Researcher: The target is a DNA-directed RNA polymerase specialized sigma24 family protein from Leucobacter aridicollis, possibly a single domain.

Target sequence: MVLVPRAADGDEDALRALIVQHAPTMRALARRLMATDCEVDRVVRQAFMIVLTSLDGGEDDARGLKMKLLQHTCRESLARNSYLDVLKRREDGYRYNECS

Starting nanobody, numbered sequentially: EVQLVESGGGLVQAGGSLRLSCAASGSTVSRNGVGWYRQAPGKQRVVVASIKTRGFTLYSNSVKGRFTISRDNAKNTVYLQMNSLKPEDTAVYYCWLYDKNSRSYWGQGTQVTVSS

Predicted structure:
């Protein structure tokens, strides 16, 4: 059985394999949007948690899953940047430490 | 209709523990992905823990090793055990359920306040 249906059933090895398979591409996308590797790791992990928890083998195939992972990587990156901009306006973002 | 009701929040000293509960009705926690989000005042809402069918769990780096998500299928309830609490964990915690029809459901949230 291919990875996506196994992962949708909660198969741990399949879920870990999907993380390994897609992380490099998601990190590359996030690096175009985020200032630091710590912020890249943050948004990529958020995207995985959202997409893999909601994975449905009847609805998602391998191409569809890749698209969802990239869409959420972008969405989480943009949301994170908006939040960081609010912090900068409110409390001088130079004191920000959430990634330390 | 799916409904999620959180409980177990409160005020606790740093280093303390709390256990949050999320009672679900209209859907089953054992056949869906479920998780916990949190949002502190002035901060981004983020997912902190999730559990998928067959028991696979994921945690954000900020809570890994301190928080444990679990479920009780007989009670149709999801739990978040929070240990070694820090002031940074102060937030409203929301239960989240994603069903197989690609619909997300949210609770109203429960406040957790960690004082130093």
């Amino acid at each position: 059985m291919v990875l996506v249906p196994r992962a949708a059933d909660g198969d741990e090895d399949a879920l870990r394999a999907l993380i390994v398979q897609h992380a490099p591409t998601m990190r590359a996308l996030a690096r175009r949007l985020m200032a630091t590797d710590c912020e890249v790791d943050r948004v990529v992990r958020q995207a995985f948690m959202i997409v893999l928890t909601s994975l449905d083998g009847g609805e998602d195939d391998a191409r569809g899953l890749k698209m969802k992972l990239l869409q959420h990587t972008c969405r989480e990156s943009l949301a994170r940047n908006s939040y960081l901009d609010v912090l900068k306006r409110r409390e001088d973002g130079y004191r920000y430490n959430e990634c330390s | 209709e799916v409904q999620l009701v959180e409980s177990g929040g409160g005020l606790v000293q740093a280093g303390g523990s709390l256990r949050l509960s999320c009672a679900a009705s209209g859907s089953t926690v054992s056949r869906n992905g479920v998780g916990w989000y949190r949002q502190a005042p002035g901060k981004q809402r983020v997912v902190v823990a999730s559990i998928k069918t067959r028991g696979f769990t994921l945690y954000s780096n900020s809570v890994k090793g301190r928080f444990t998500i679990s479920r009780d299928n007989a009670k149709n309830t999801v739990y978040l055990q929070m240990n070694s609490l820090k002031p940074e964990d102060t937030a409203v915690y929301y239960c989240w359920l994603y069903d197989k029809n690609s619909r997300s459901y949210w609770g109203q949230g429960t406040q957790v306040t960690v004082s130093s």

Modeller: Every structure and outcome here is computed by structure prediction, not measured in an assay.

Researcher: What does the binder mutation S104D do?

Modeller: It is predicted to weaken binding greatly. Ser104 in CDR3 has no stable target contact, yet aspartate leaves the complex without a reliable pose. Contacts don't explain this.

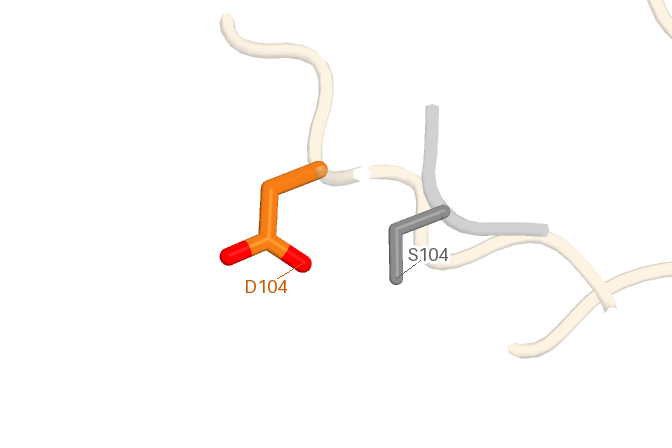
S104D, with the old side chain gray and the new orange; target residues, blue in close-ups, are too distant to appear. The close-ups each come from a single predicted structure, whose polar contacts are dashed; the description keeps to bonds found in a majority of the models.

Researcher: And K100I, also in CDR3?

Modeller: It is inferior by the score. Lysine grazes target Asp56, while isoleucine makes no lasting contact. Backbone hydrogen bonds with target Gly10 and Arg45 also disappear. Losing a positive charge near the aspartate may contribute.

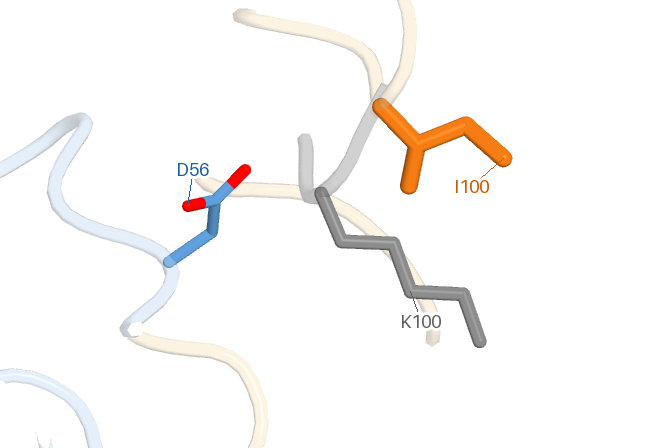
K100I beside target Asp56.

Researcher: What about S50P in CDR2?

Modeller: Predicted binding weakens sharply. Ser50 hydrogen-bonds to target Thr53 and packs against it. Proline lacks the hydroxyl and constrains the backbone, which may be why no dependable pose emerges.

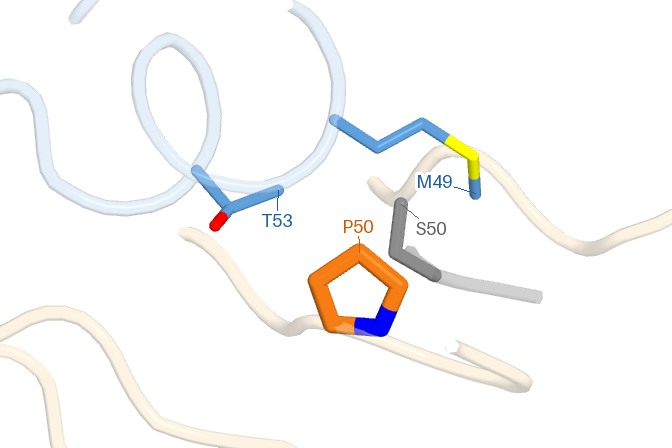
S50P with target Met49 and Thr53.

Researcher: How does Y98F in CDR3 fare?

Modeller: It is superior by the score and becomes the parent sequence. Both rings rest against target Ser54, so the hydroxyl seems dispensable. Binder Lys43 loses its salt bridge to target Glu98, and the contacts offer no clear reason for the gain.

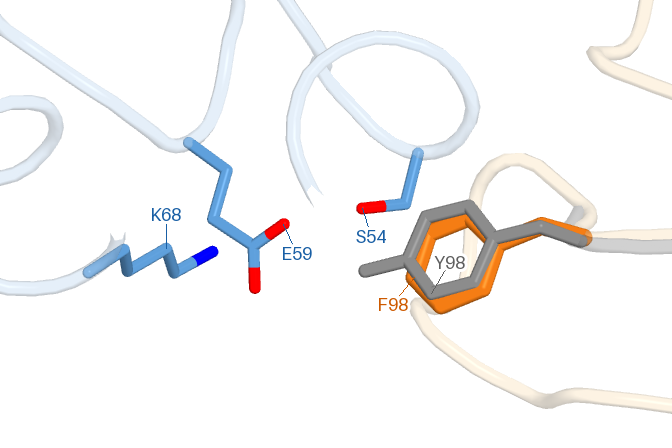
Y98F with target Ser54, Glu59 and Lys68.

Researcher: What if F56Y in CDR2 accompanies the reversal F98Y?

Modeller: That candidate is far inferior by the score. Binder Phe56 lies against target Glu12, Leu15 and Arg16. In a shifted pose, Tyr56 instead meets target Asp9 and Gly10, bonding to the Asp9 backbone, while Tyr98 hydrogen-bonds to target His72. Binder Lys52 and Thr53 each lose a backbone bond, so the new bonds may not repay the rearrangement.

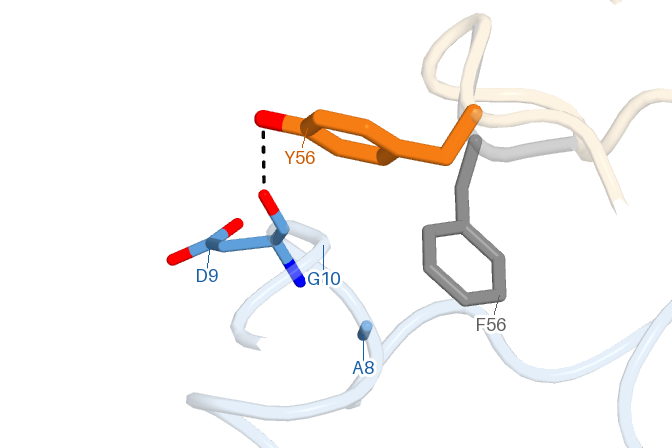
F56Y with target Ala8, Asp9 and Gly10, the old binder laid onto the new pose.

Researcher: And S104D with Phe98 in place?

Modeller: Again it is predicted to weaken binding severely, leaving no trustworthy pose. The serine still has no stable target contact, so the effect may be indirect.

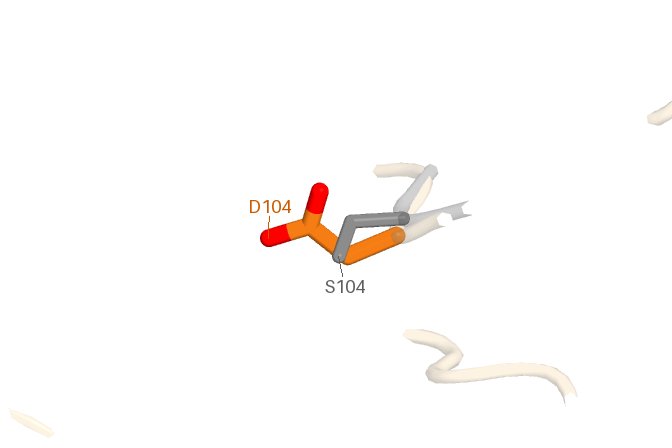
S104D laid onto the earlier pose, with no target residue in range.

Researcher: What does G33L in CDR1 do?

Modeller: By the score, it is much inferior. Gly33 just brushes target Thr53, and with leucine the binder finds no convincing placement. There may be little room for a side chain against this helix.

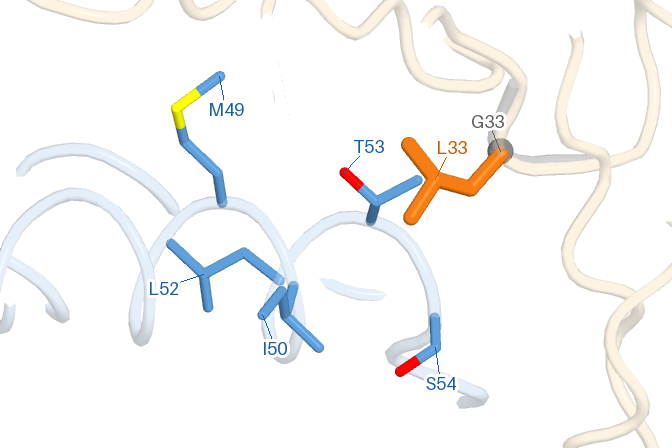
G33L laid onto the earlier pose, near target Met49, Ile50 and Thr53.

Researcher: How about F56Y with L58F, both in CDR2?

Modeller: Together they are predicted to weaken binding greatly. In the parent sequence, Phe56 covers target Leu15 and its neighbours, and Leu58 meets target Met49. Enlarging both may crowd this patch, but the pose is uncertain and neither can be singled out.

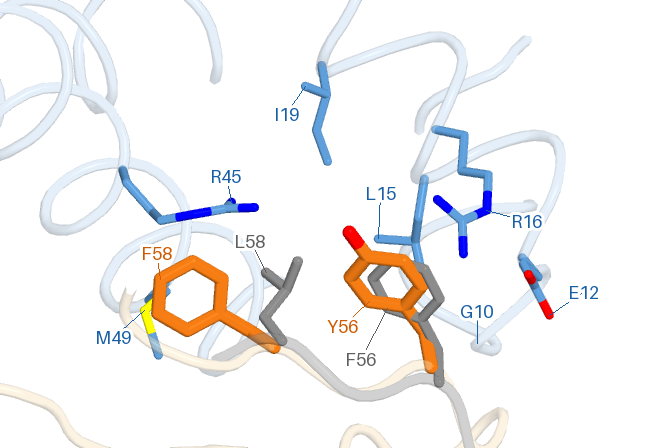
F56Y and L58F laid onto the earlier pose, near target Leu15, Arg16 and Met49.

Researcher: And T53V with F56L?

Modeller: The pair is far inferior by the score, with no reliable pose. Binder Thr53, in CDR2, hydrogen-bonds to the backbone of target Asp9 and Gly10, and valine has no hydroxyl to offer. Leucine also replaces the ring against target Leu15, so the cause is unresolved.

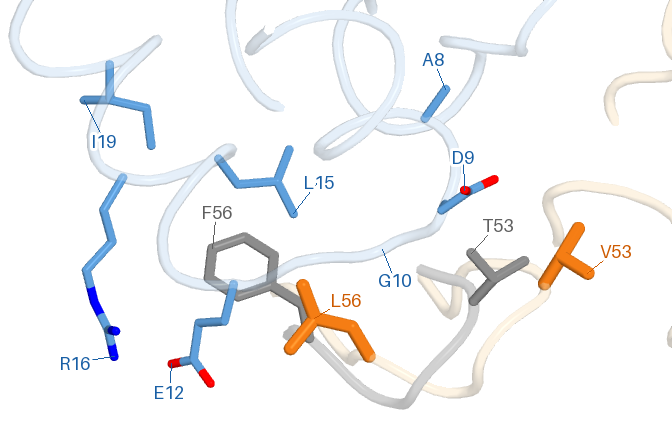
T53V and F56L near target Asp9, Gly10 and Leu15.

Researcher: What happens with S50R?

Modeller: A large weakening of binding is predicted, and the pose becomes uncertain. Like proline, arginine removes the small hydroxyl facing target Thr53, and it is probably too long for that space.

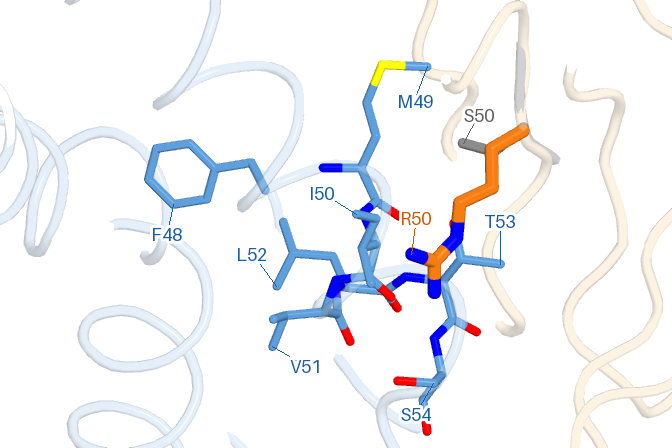
S50R laid onto the earlier pose, near target Met49, Thr53 and Ser54.

Researcher: What about F56E with S102P in CDR3?

Modeller: This candidate is much inferior by the score and has no settled pose. Glutamate would bring negative charge beside target Leu15 and Glu12. Proline may distort the loop where Ser102 skims target Glu59. Either could matter.

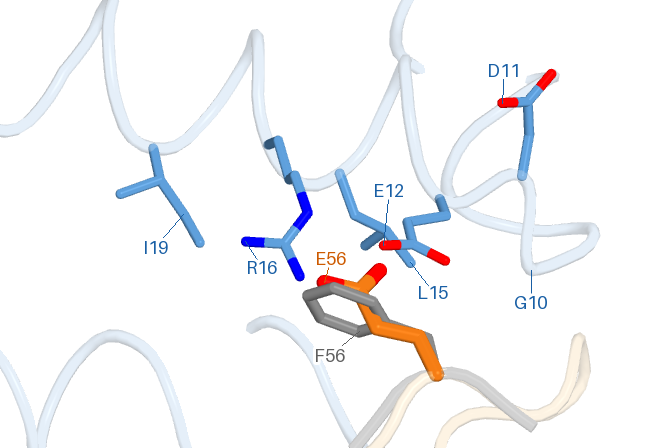
F56E laid onto the earlier pose, near target Glu12, Leu15 and Arg16.

Researcher: And Y59I in CDR2 with K100I?

Modeller: They are predicted to weaken binding sharply, with no credible pose. Tyr59 bonds through its backbone to target Arg45, and Lys100 grazes target Asp56. K100I alone cost less in the starting design, hinting that Y59I adds harm.

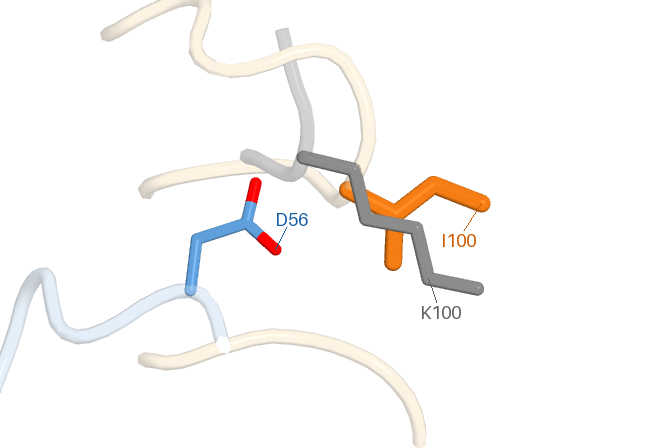
K100I near target Asp56.

Researcher: How do T28S in CDR1 and K52N in CDR2 fare?

Modeller: They are predicted to strengthen binding, and both enter the parent sequence. Neither residue at 28 makes a stable contact. Lys52 bonds to the backbone of target Thr53 and Leu55; the shorter Asn52 bonds to that of target Ala8 and still packs against target Thr53. The pose shifts, bringing binder Arg54 onto target Asp56 and binder Phe56 onto target Gly10. Asparagine may fit more snugly, though its effect isn't isolated.

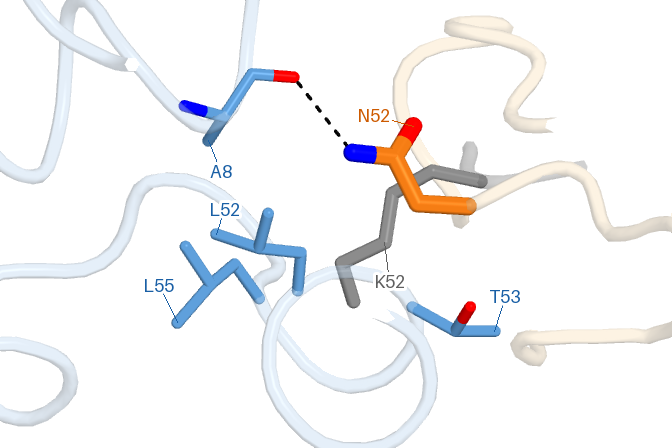
K52N with target Ala8, Leu52, Thr53 and Leu55, the old binder laid onto the new pose.

Researcher: What does F56L do by itself now?

Modeller: It is superior by the score and is carried forward. Leucine keeps the ring's contacts with target Gly10 and Leu15, while binder Gln44 gains a hydrogen bond to target Arg80 and binder Lys43 meets target Glu98. A smaller hydrophobic group apparently suffices. This casts suspicion on T53V in the earlier pair, although that parent sequence was different.

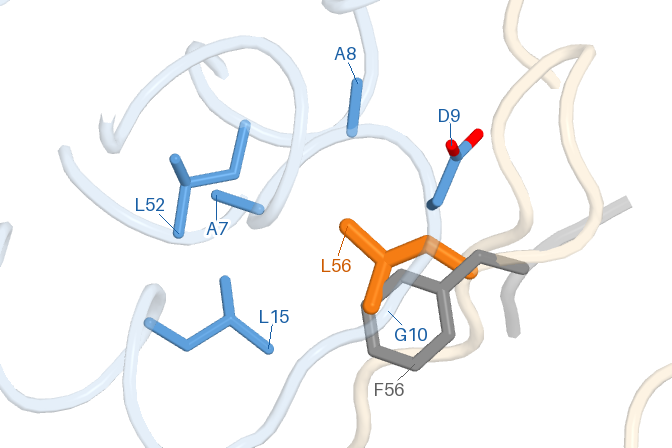
F56L near target Gly10, Leu15 and Leu52.

Researcher: And T53N?

Modeller: Predicted binding weakens greatly. In this pose, binder Thr53 packs against target Asp56 and bonds to its backbone. Asparagine keeps the packing but loses the bond, suggesting that the hydroxyl's exact placement matters.

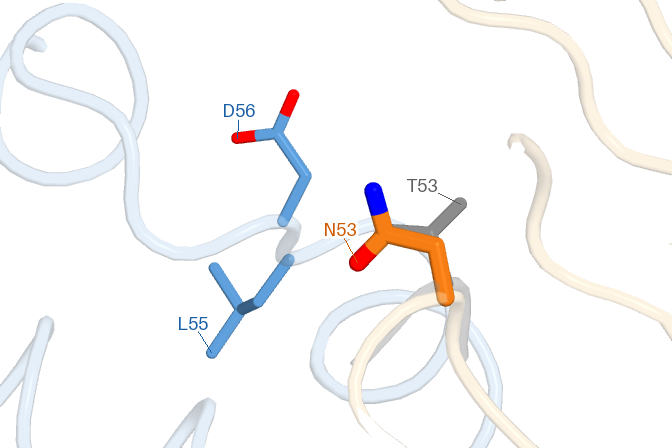
T53N with target Leu55 and Asp56.

Researcher: What about L58F alone?

Modeller: It is far inferior by the score. Both side chains touch target Met49 and Leu52, so the ring gains no partner, while binder Lys43 and Arg54 lose contact with target Glu98 and Gly57, respectively. Extra bulk may unsettle the fit, though the changes look modest for such a loss.

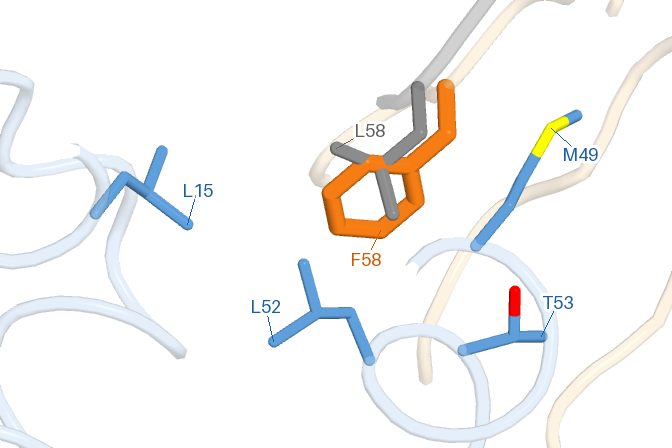
L58F near target Leu15, Met49 and Leu52.

Researcher: How does G33N with T53K fare?

Modeller: The combination is predicted to weaken binding severely. Asn33 bonds to the backbone of target Ser54, and Lys53 trades threonine's backbone bond for salt bridges to target Asp56 and Glu59. But the pose shifts, and framework contacts with target Arg80, Tyr83 and Glu98 are lost. The local gains may come at the expense of the wider fit.

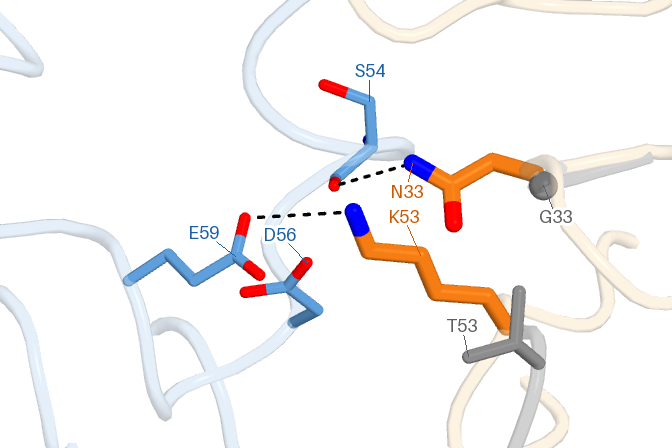
G33N and T53K with target Ser54, Asp56 and Glu59, the old binder laid onto the new pose.

Researcher: And I51F in CDR2?

Modeller: By the score, it is greatly inferior. Either residue only brushes target Thr53, yet binder Thr53 stops packing on target Asp56 and binder Gln44 loses its bond to target Arg80. The ring may disturb the loop from within.

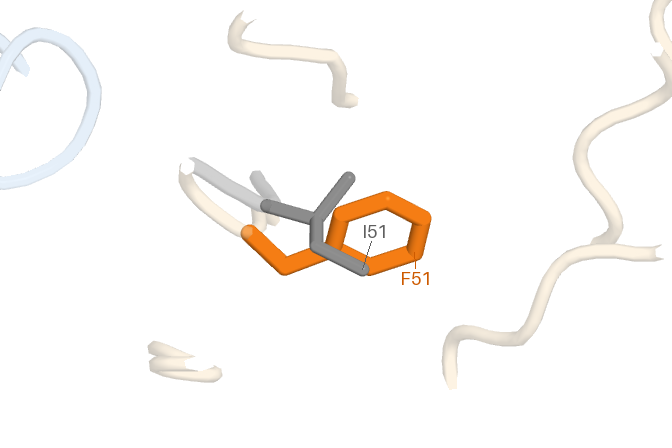
I51F, with no target residue in range.

Researcher: What does V34P in CDR1 do?

Modeller: It is predicted to weaken binding greatly, leaving no reliable pose. Val34 hardly contacts target Thr53, so proline probably acts through the nanobody's own backbone.

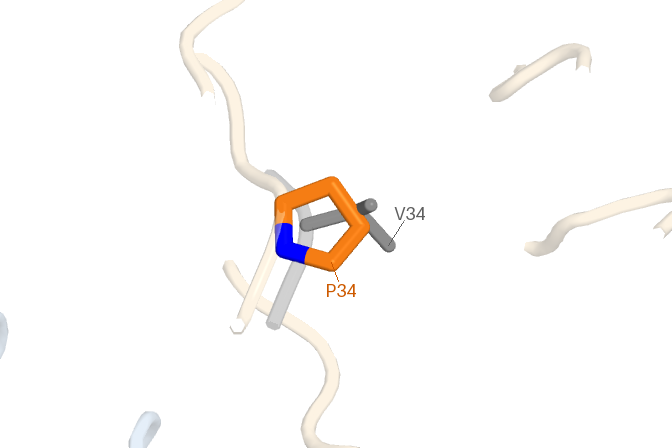
V34P, with no target residue near enough to draw.

Researcher: Which design is best overall?

Modeller: The one carrying T28S, K52N, F56L and Y98F. It is far superior to the start by the score, with a confidently predicted interface.

Its sequence: EVQLVESGGGLVQAGGSLRLSCAASGSSVSRNGVGWYRQAPGKQRVVVASINTRGLTLYSNSVKGRFTISRDNAKNTVYLQMNSLKPEDTAVYYCWLFDKNSRSYWGQGTQVTVSS

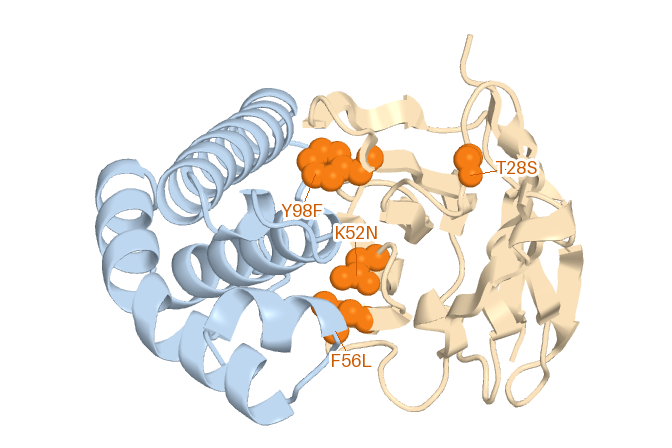
The final complex, target pale blue and binder pale orange, with side chains that differ from the start as orange spheres.

Researcher: What does this target want from a binder?

Modeller: The predictions favor compact polar side chains in CDR2: Ser50 bonding to target Thr53, Asn52 to the backbone of target Ala8 and Leu55, and binder Thr53 to that of target Asp56. Binder Arg54 adds a salt bridge to target Asp9.

Around these, they favor leucines at 56 and 58, covering target Gly10, Leu15, Met49 and Leu52, and aromatic Trp96 and Phe98 against the helix bearing target Ile50. The framework contributes too, with Val47 meeting target Gln46 and Met49, and Gln44 meeting target Arg80 and Tyr83.

They disfavor added bulk at binder positions 33, 50, 51 and 58, proline at 34 or 50, replacing the threonine at 53, isoleucine at 100 and aspartate at 104. Preserving the overall fit appears to matter more than adding a hydrogen bond or salt bridge.